Fitting a nanobody to a coiled coil protein

A tryptophan sits among lysines and glutamates on the helical surface before us. It belongs to our target, a coiled coil domain-containing protein from Balneolaceae.

Here is the target: MATREEYIEKLEAQLKEWNARIDKLQERANQESQELKEKANRKVARLKDKRSQLRDKLEKIKDSGEDAFEKIKVDAEVLWKDVKEGFAELQSILRE

And here is our starting binder, a nanobody: QVQLVESGGGLVQPGGSLRLSCAASGFDIEKSDMNWVRQPPGKGLEWVSGISNLFGMKTYADSVEGRFTIIRDNDKKMVYLQMTSLKTEDTAVYYCARYPFLLDDDDDDHEGQGTQVTVSS

Folding the sequences together gives this model.
């Protein structure tokens, strides 16, 4: 059974990877036409917002007791699903 | 070297079933997120399903939830996508990846060629 501490460690690692990937995709977006750049930047802004929300959940898990952990974990997984969808959408804009 | 090789695609009728396979090597699939993404003809990439290294949690795009099941077999180093109740809009090339997107040349990952799924009468 995974622990709260193990979940925190894995989520921190994924947030670090997520930051690197957003930066890379934003750099590519800045090289596109103005229309594609604006479309991509709206998606990047949404991803950054989801990143901020997920960061907040991580901090709450660190500060909470076990009673709150499962609720916060479920919320974090929903945000992570949104992030996955957002990355695919952003790459779709940039690969076309 | 990381390698992901997709297989199991084909031509099926609407309402049919297929199971896609992804053979993984060069990394520990137990410690990695695994995802299926697809590219419909003439369209961009769409994330389909993922299985999290965060305790094996499975997630699905709304368009496939209830019809597709992601399965990870750690012993065989395989990830599967069990597809049922297939629709014409499921026609696409399906890829497996460690990320919810396909990597460029900047990384060690080598995406496969994908596996074509065609749903047609």
């Amino acid at each position: 059974m995974a622990t709260r501490e193990e979940y925190i460690e894995k989520l921190e690692a994924q947030l670090k990877e997520w930051n690197a990937r957003i930066d890379k995709l934003q750099e590519r977006a800045n090289q596109e036409s103005q229309e594609l750049k604006e479309k991509a930047n709206r998606k990047v802004a949404r991803l950054k917002d989801k990143r901020s929300q997920l960061r907040d959940k991580l901090e709450k898990i660190k500060d909470s007791g076990e009673d709150a952990f499962e609720k916060i974990k479920v919320d974090a997984e929903v945000l992570w699903k949104d992030v996955k969808e957002g990355f695919a959408e952003l790459q779709s804009i940039l690969r076309e | 070297q990381v390698q992901l090789v997709e297989s199991g695609g084909g031509l099926v009728q609407p309402g049919g079933s297929l199971r896609l396979s992804c053979a993984a090597s060069g990394f520990d699939i137990e410690k990695s997120d695994m995802n299926w993404v697809r590219q419909p003809p003439g369209k961009g990439l769409e994330w389909v399903s993922g299985i999290s290294n965060l305790f094996g949690m499975k997630t699905y795009a709304d368009s496939v939830e209830g019809r597709f099941t992601i399965i990870r077999d750690n012993d065989k180093k395989m990830v599967y996508l069990q597809m049922t109740s297939l629709k014409t809009e499921d026609t696409a090339v399906y890829y497996c990846a460690r990320y919810p997107f396909l990597l460029d040349d900047d990384d060690d990952d080598h995406e496969g060629q994908g596996t074509q799924v065609t749903v047609s009468s």

Every structure and binding effect you will meet is computed rather than measured. Numbering runs sequentially along each chain, with no antibody scheme. Each round makes several swaps in the best design so far, the parent.

At the start, the binder's Leu54 and Phe55 lean on target Tyr7, and its Asp33 hydrogen-bonds to that tryptophan, Trp80. Its Trp47 lies against target Lys81, Lys84 and Glu85.

In round one, L54Y+T59D+L102Y is predicted to render the binder less potent at binding. In the parent, Leu54 rests on target Tyr7 and Lys10, Thr59 meets target Lys81, and the Leu102 backbone hydrogen-bonds to target Gln91. The variant cannot be placed reliably, so we cannot say which contact suffers. We keep the starting design.

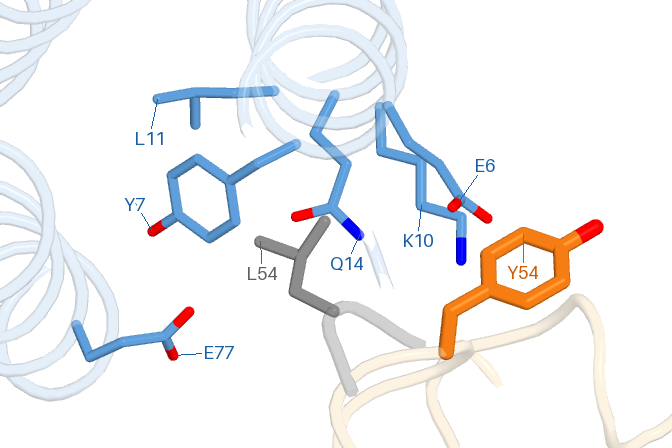
L54Y laid onto the parent's pose, with the old side chain gray, the new one orange, and target residues including Tyr7 and Lys10 blue. The close-ups each come from a single predicted structure, whose polar contacts are dashed; the discussion ignores those that don't recur across predictions.

Introduce S52D+L54Y+Y99W in round two and you get an improvement in predicted binding. Binder position 99 gives up a hydrogen bond to target Glu17, and as the pose shifts, its new tryptophan nestles among the target's Trp18, Trp80, Val83, Lys84 and Phe87. A larger ring plausibly suits that mostly hydrophobic patch, perhaps offsetting repulsion between binder Asp52 and target Glu77. Tyr54, also present in round one, rests on target Lys10. This becomes the parent.

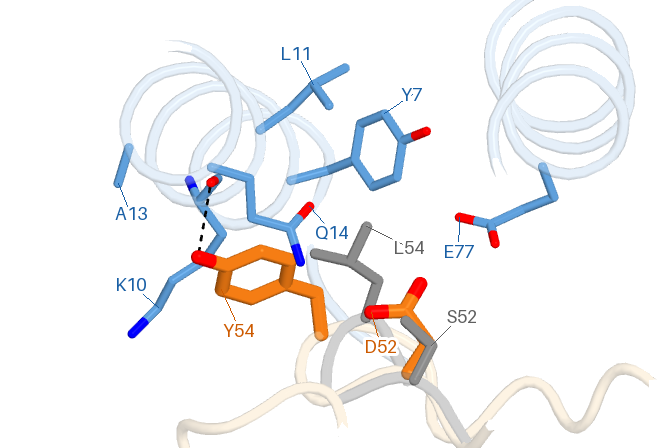
L54Y and S52D, with target Tyr7, Lys10, Gln14 and Glu77.

After D33E+N53R+G56N+F101N in round three, the computed affinity is much higher. The binder shifts again. Its longer Glu33 keeps the salt bridge to target Lys84 and adds a hydrogen bond to target Trp18. Its Arg53 pairs with target Glu17, and Asn101 settles against the same glutamate, leaving the phenylalanine's place by target Phe87. Binder position 56 makes no lasting contact either way. Better charge matching may explain the gain, and we carry all four swaps forward.

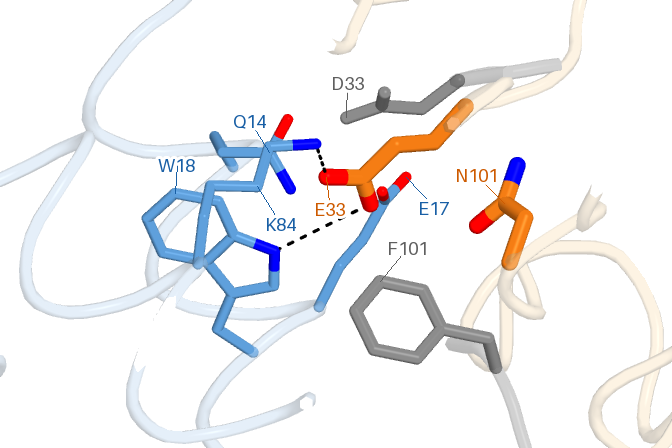
F101N and D33E, the old binder laid onto the new pose, with target Glu17, Trp18 and Lys84.

In round four, modelled binding after R53N+Y54I+N101F is far worse than the parent's. All three binder positions had engaged target Glu17: Arg53 by a salt bridge, Tyr54 by a hydrogen bond, Asn101 by packing. None of the replacements does, and Phe101 turns to target Leu25, Phe87 and Gln91. Abandoning the glutamate looks costly, and the parent stays.

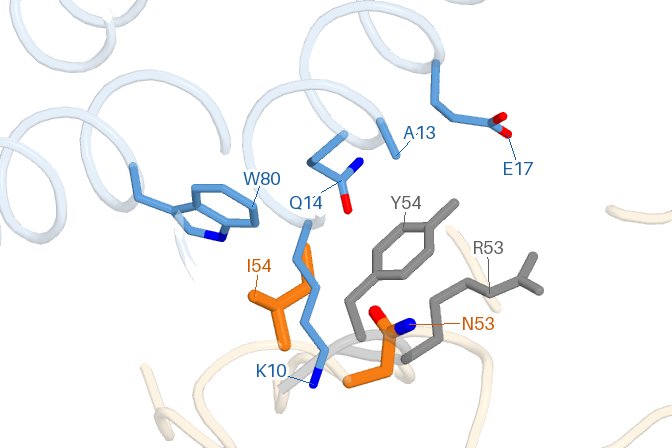
Y54I and R53N, with target Lys10, Gln14, Glu17 and Trp80.

For round five, E33D+W99Y+L103I, the predicted outcome is a large loss of affinity. The binder's shorter Asp33 still pairs with target Lys84 but misses Trp18. Its Tyr99 finds no stable partner where tryptophan lay against target Arg21, Lys84 and Phe87, while its position 103 had little contact to lose. Reduced reach may be the trouble. We drop these swaps.

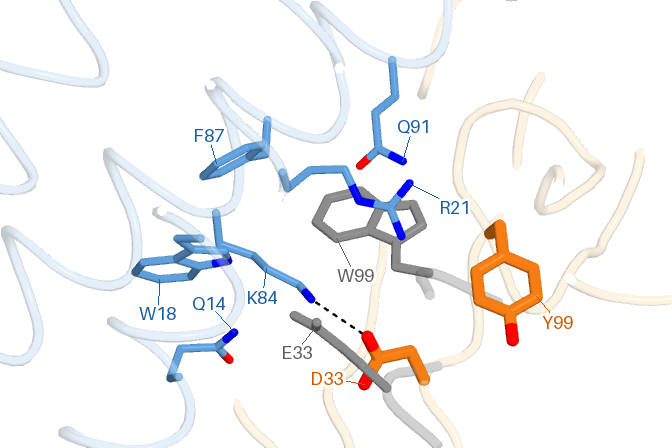
W99Y and E33D, with target Trp18, Arg21, Lys84 and Phe87.

What we model in round six is I29L+K58P, and it appears to enhance binding. Neither binder position holds the target before or after, and the binder even loses its Glu33 bond to target Trp18 and its Met57 contact with target Glu77. The contacts do not explain this gain, though proline might stiffen the backbone. This is our new parent.

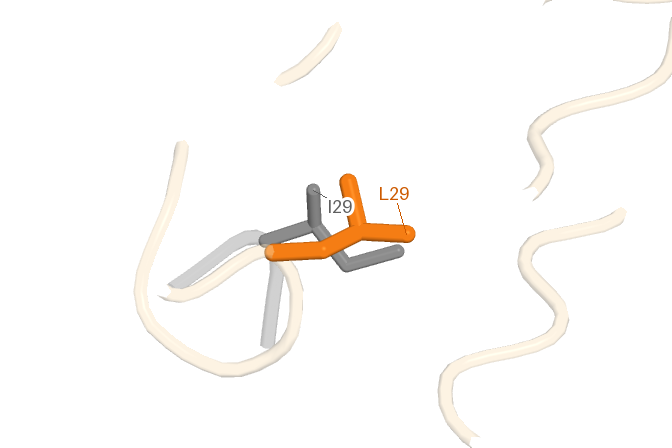
I29L, with no target residue near enough to draw.

In round seven, M57W+L103K is expected to make the binder much less potent at binding. Its Trp57 reaches beyond target Trp80 to Tyr7 and Glu77, but its Lys103 gives up the leucine's place against target Lys16 and Glu17. The pose moves, and binder Trp47 and Trp99 each lose packing, so local gains may cost more elsewhere. The parent stands.

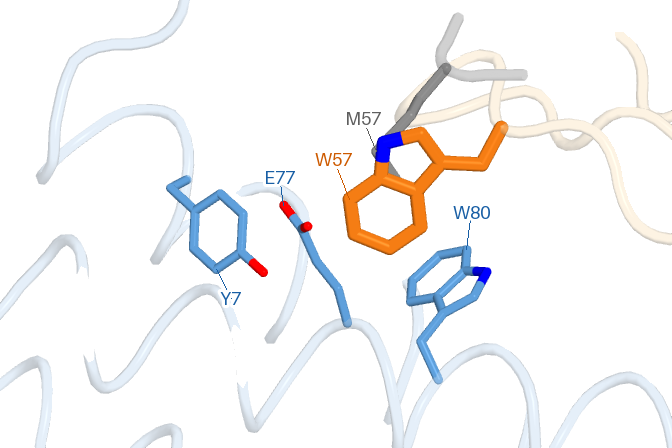
M57W, with target Tyr7, Glu77 and Trp80.

Introduce Y54R+F55M+L103G+D109R in round eight and you get a steep decline in predicted binding. No dependable pose emerges, so we reason from the parent, which we keep. The swaps remove aromatic rings from around target Lys10, strip away a packed leucine, and reverse a charge that paired with target Arg21.

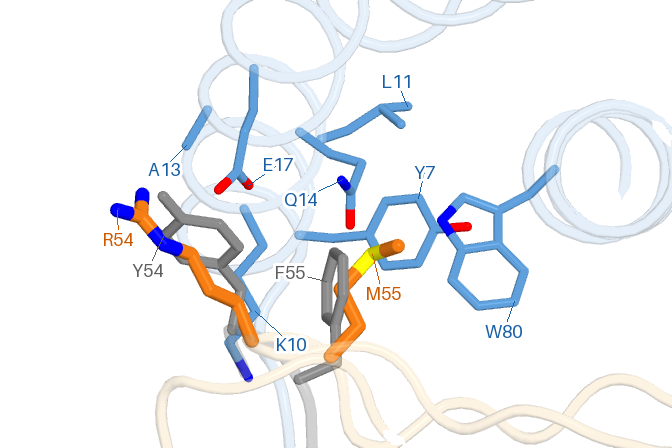
Y54R and F55M, with target Tyr7, Lys10, Glu17 and Trp80.

After T59E+L102Y in round nine, the modelled affinity is much lower. Binder Glu59 gains packing against target Trp80. But where Leu102 fitted against the target's Ala20, Arg21 and Lys24, tyrosine only grazes Arg21, and binder Asp108 loses its salt bridge to target Lys24. The ring may fit poorly and disturb the loop. We set this variant aside.

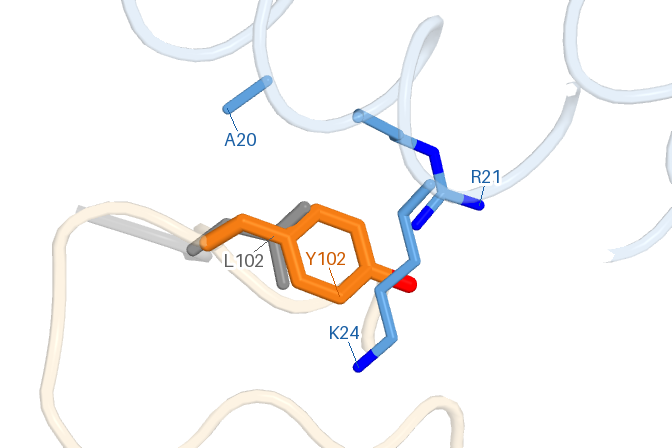
L102Y, with target Ala20, Arg21 and Lys24.

In round ten, computed binding after N101I+L102V is far worse than the parent's. Binder position 101 trades its hydrogen bond to target Glu17 for the target's Leu25, Phe87 and Leu90, and Val102 moves to target Gln91. Meanwhile binder Trp99 loses target Lys84 and Phe87. As in round four, a hydrophobic side chain at 101 seems to pull the loop elsewhere. The parent remains.

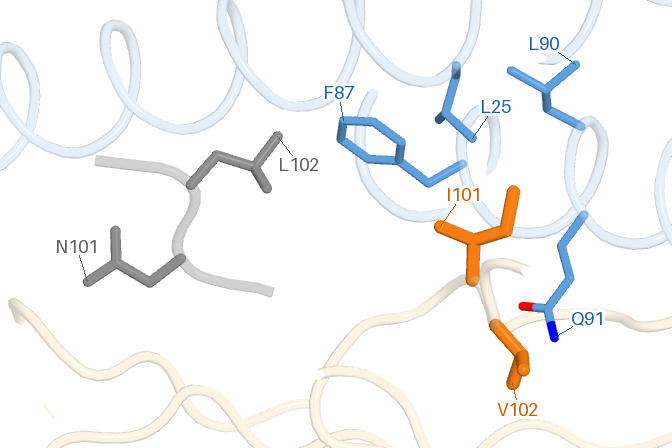
N101I and L102V, the old binder laid onto the new pose, with target Leu25, Phe87, Leu90 and Gln91.

For round eleven, R53N+W99Y, the prediction is a heavy loss of affinity. The variant's placement is uncertain, but it lacks both the arginine that paired with target Glu17 and the tryptophan that covered target Phe87. Either could matter, and neither swap is kept.

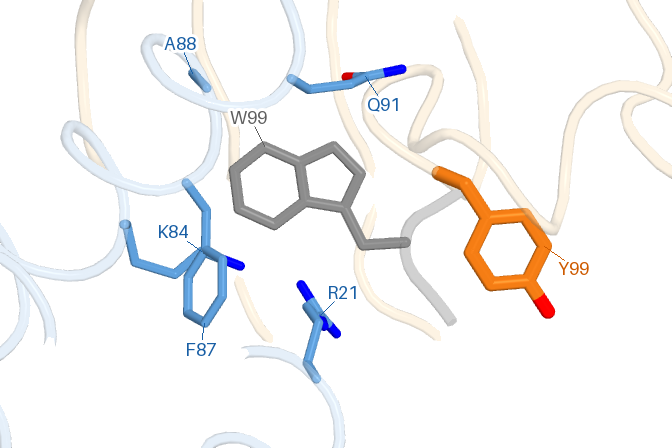
W99Y, with target Arg21, Lys84 and Phe87.

Round twelve models F55I+D107T, which appears to impair binding severely. The binder's Ile55 retains target Tyr7 and Lys10 but misses Leu11 and Trp80, which phenylalanine also reached. Its neutral Thr107 cannot keep the aspartate's salt bridge to target Lys24. Both losses plausibly contribute, so we stay with the parent.

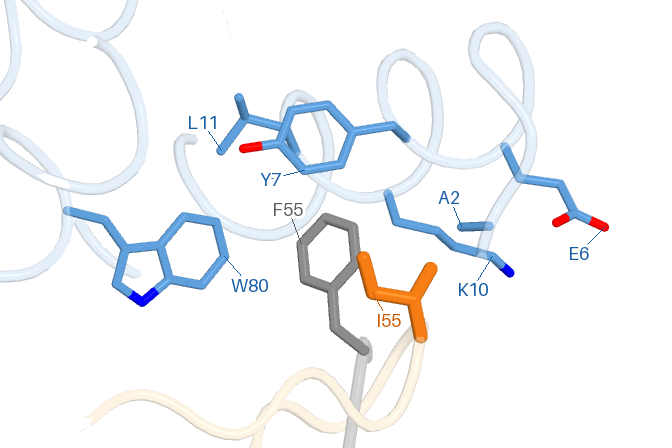
F55I, with target Tyr7, Lys10, Leu11 and Trp80.

In round thirteen, N35L+L103I+D109G is predicted to leave a far weaker binder. Its Leu35 cannot make the asparagine's hydrogen bond to target Lys84, and its Gly109 forfeits polar links to target Arg21 and Gln91. Binder Ile103 keeps target Glu17 but loses Lys16. The pose shifts, perhaps for want of those polar anchors, and the swaps are discarded.

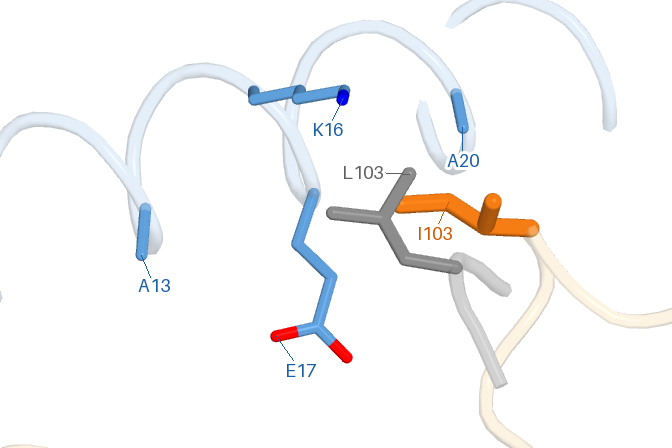
L103I, with target Ala13, Lys16, Glu17 and Ala20.

Introduce Y54Q+L102W+D109K in round fourteen and predicted binding falls sharply. Binder Gln54 preserves a backbone hydrogen bond with target Lys10 but loses the tyrosine's hold on target Ala13 and Glu17. Binder Trp102 still meets target Arg21 and Lys24, while Lys109 breaks the salt bridge to that arginine. Positive charge probably suits this basic patch poorly. The parent holds.

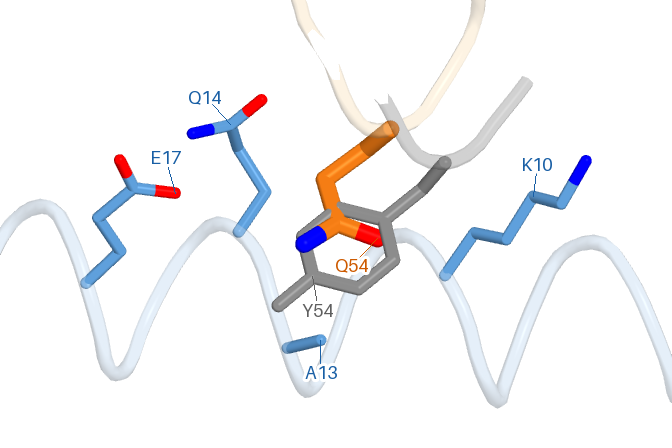
Y54Q, with target Lys10, Ala13, Gln14 and Glu17.

After Y54K+W99F+P100Y in round fifteen, the expected affinity is much lower. There is no trustworthy pose to explain why. The binder loses its tyrosine beside target Lys10, shrinks its ring beside target Phe87, and replaces a proline that rested on target Arg21. Nothing carries forward.

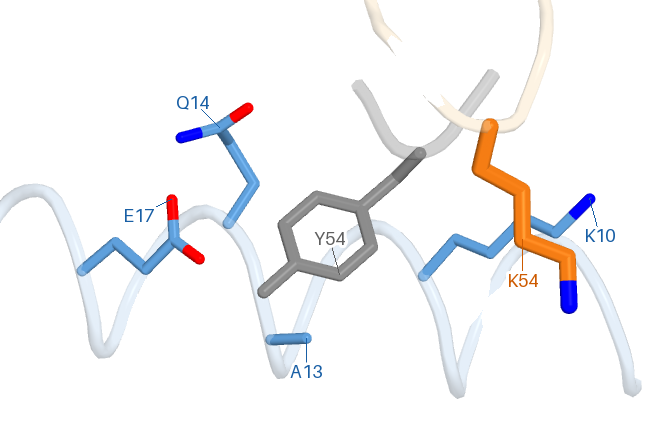
Y54K laid onto the parent's pose, with target Lys10, Ala13, Gln14 and Glu17.

In round sixteen, modelled binding after Y54N+M57I+W99Y is far worse than the parent's. Again the variant cannot be placed with confidence. Losing the broad packing of binder Tyr54 and Trp99 is a plausible cause, although Met57, which lay against target Trp80, changes too.

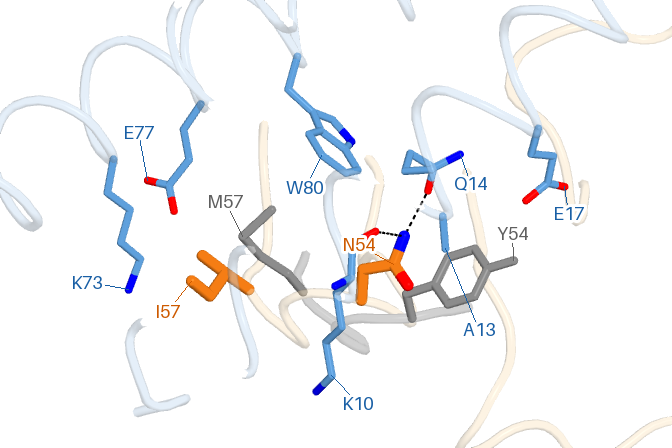
Y54N and M57I, with target Lys10, Glu17, Glu77 and Trp80.

The best design overall is therefore the one from round six. It carries I29L+D33E+S52D+N53R+L54Y+G56N+K58P+Y99W+F101N, has a confidently modelled interface, and is predicted to bind far better than the start.

Here is its sequence: QVQLVESGGGLVQPGGSLRLSCAASGFDLEKSEMNWVRQPPGKGLEWVSGIDRYFNMPTYADSVEGRFTIIRDNDKKMVYLQMTSLKTEDTAVYYCARWPNLLDDDDDDHEGQGTQVTVSS

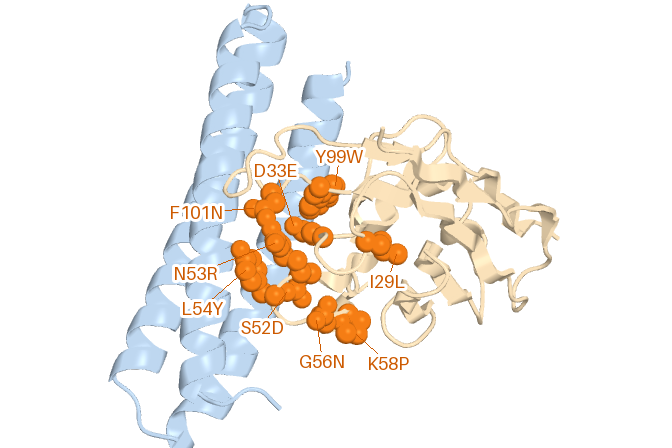
The final complex, with the target pale blue, the binder pale orange, and side chains that differ from the start as orange spheres.

So what does this target want? No swap is tested alone, so our reading of each position is an inference. The predictions favor aromatic anchors on the binder: Tyr54 along the target helix from Lys10 to Glu17, Phe55 spanning target Tyr7, Leu11 and Trp80, and Trp99 against target Arg21, Lys84 and Phe87. The binder's Leu45, Trp47, Met57, Leu102 and Leu103 fill out the packing.

They also favor matched polar groups. Binder Arg53, Tyr54 and Asn101 gather around target Glu17, and binder Glu33 and Asn35 hold target Lys84. The binder's Asp107, Asp108 and Asp109 answer target Lys24 and Arg21, while its Asp62 and Glu65 pair with target Lys81.

Once that arrangement is in place, the predictions argue against shrinking the binder's aromatic anchors, making position 101 hydrophobic, putting bulky rings at 57 or 102, or removing the negative charges that face the target's lysines and arginines.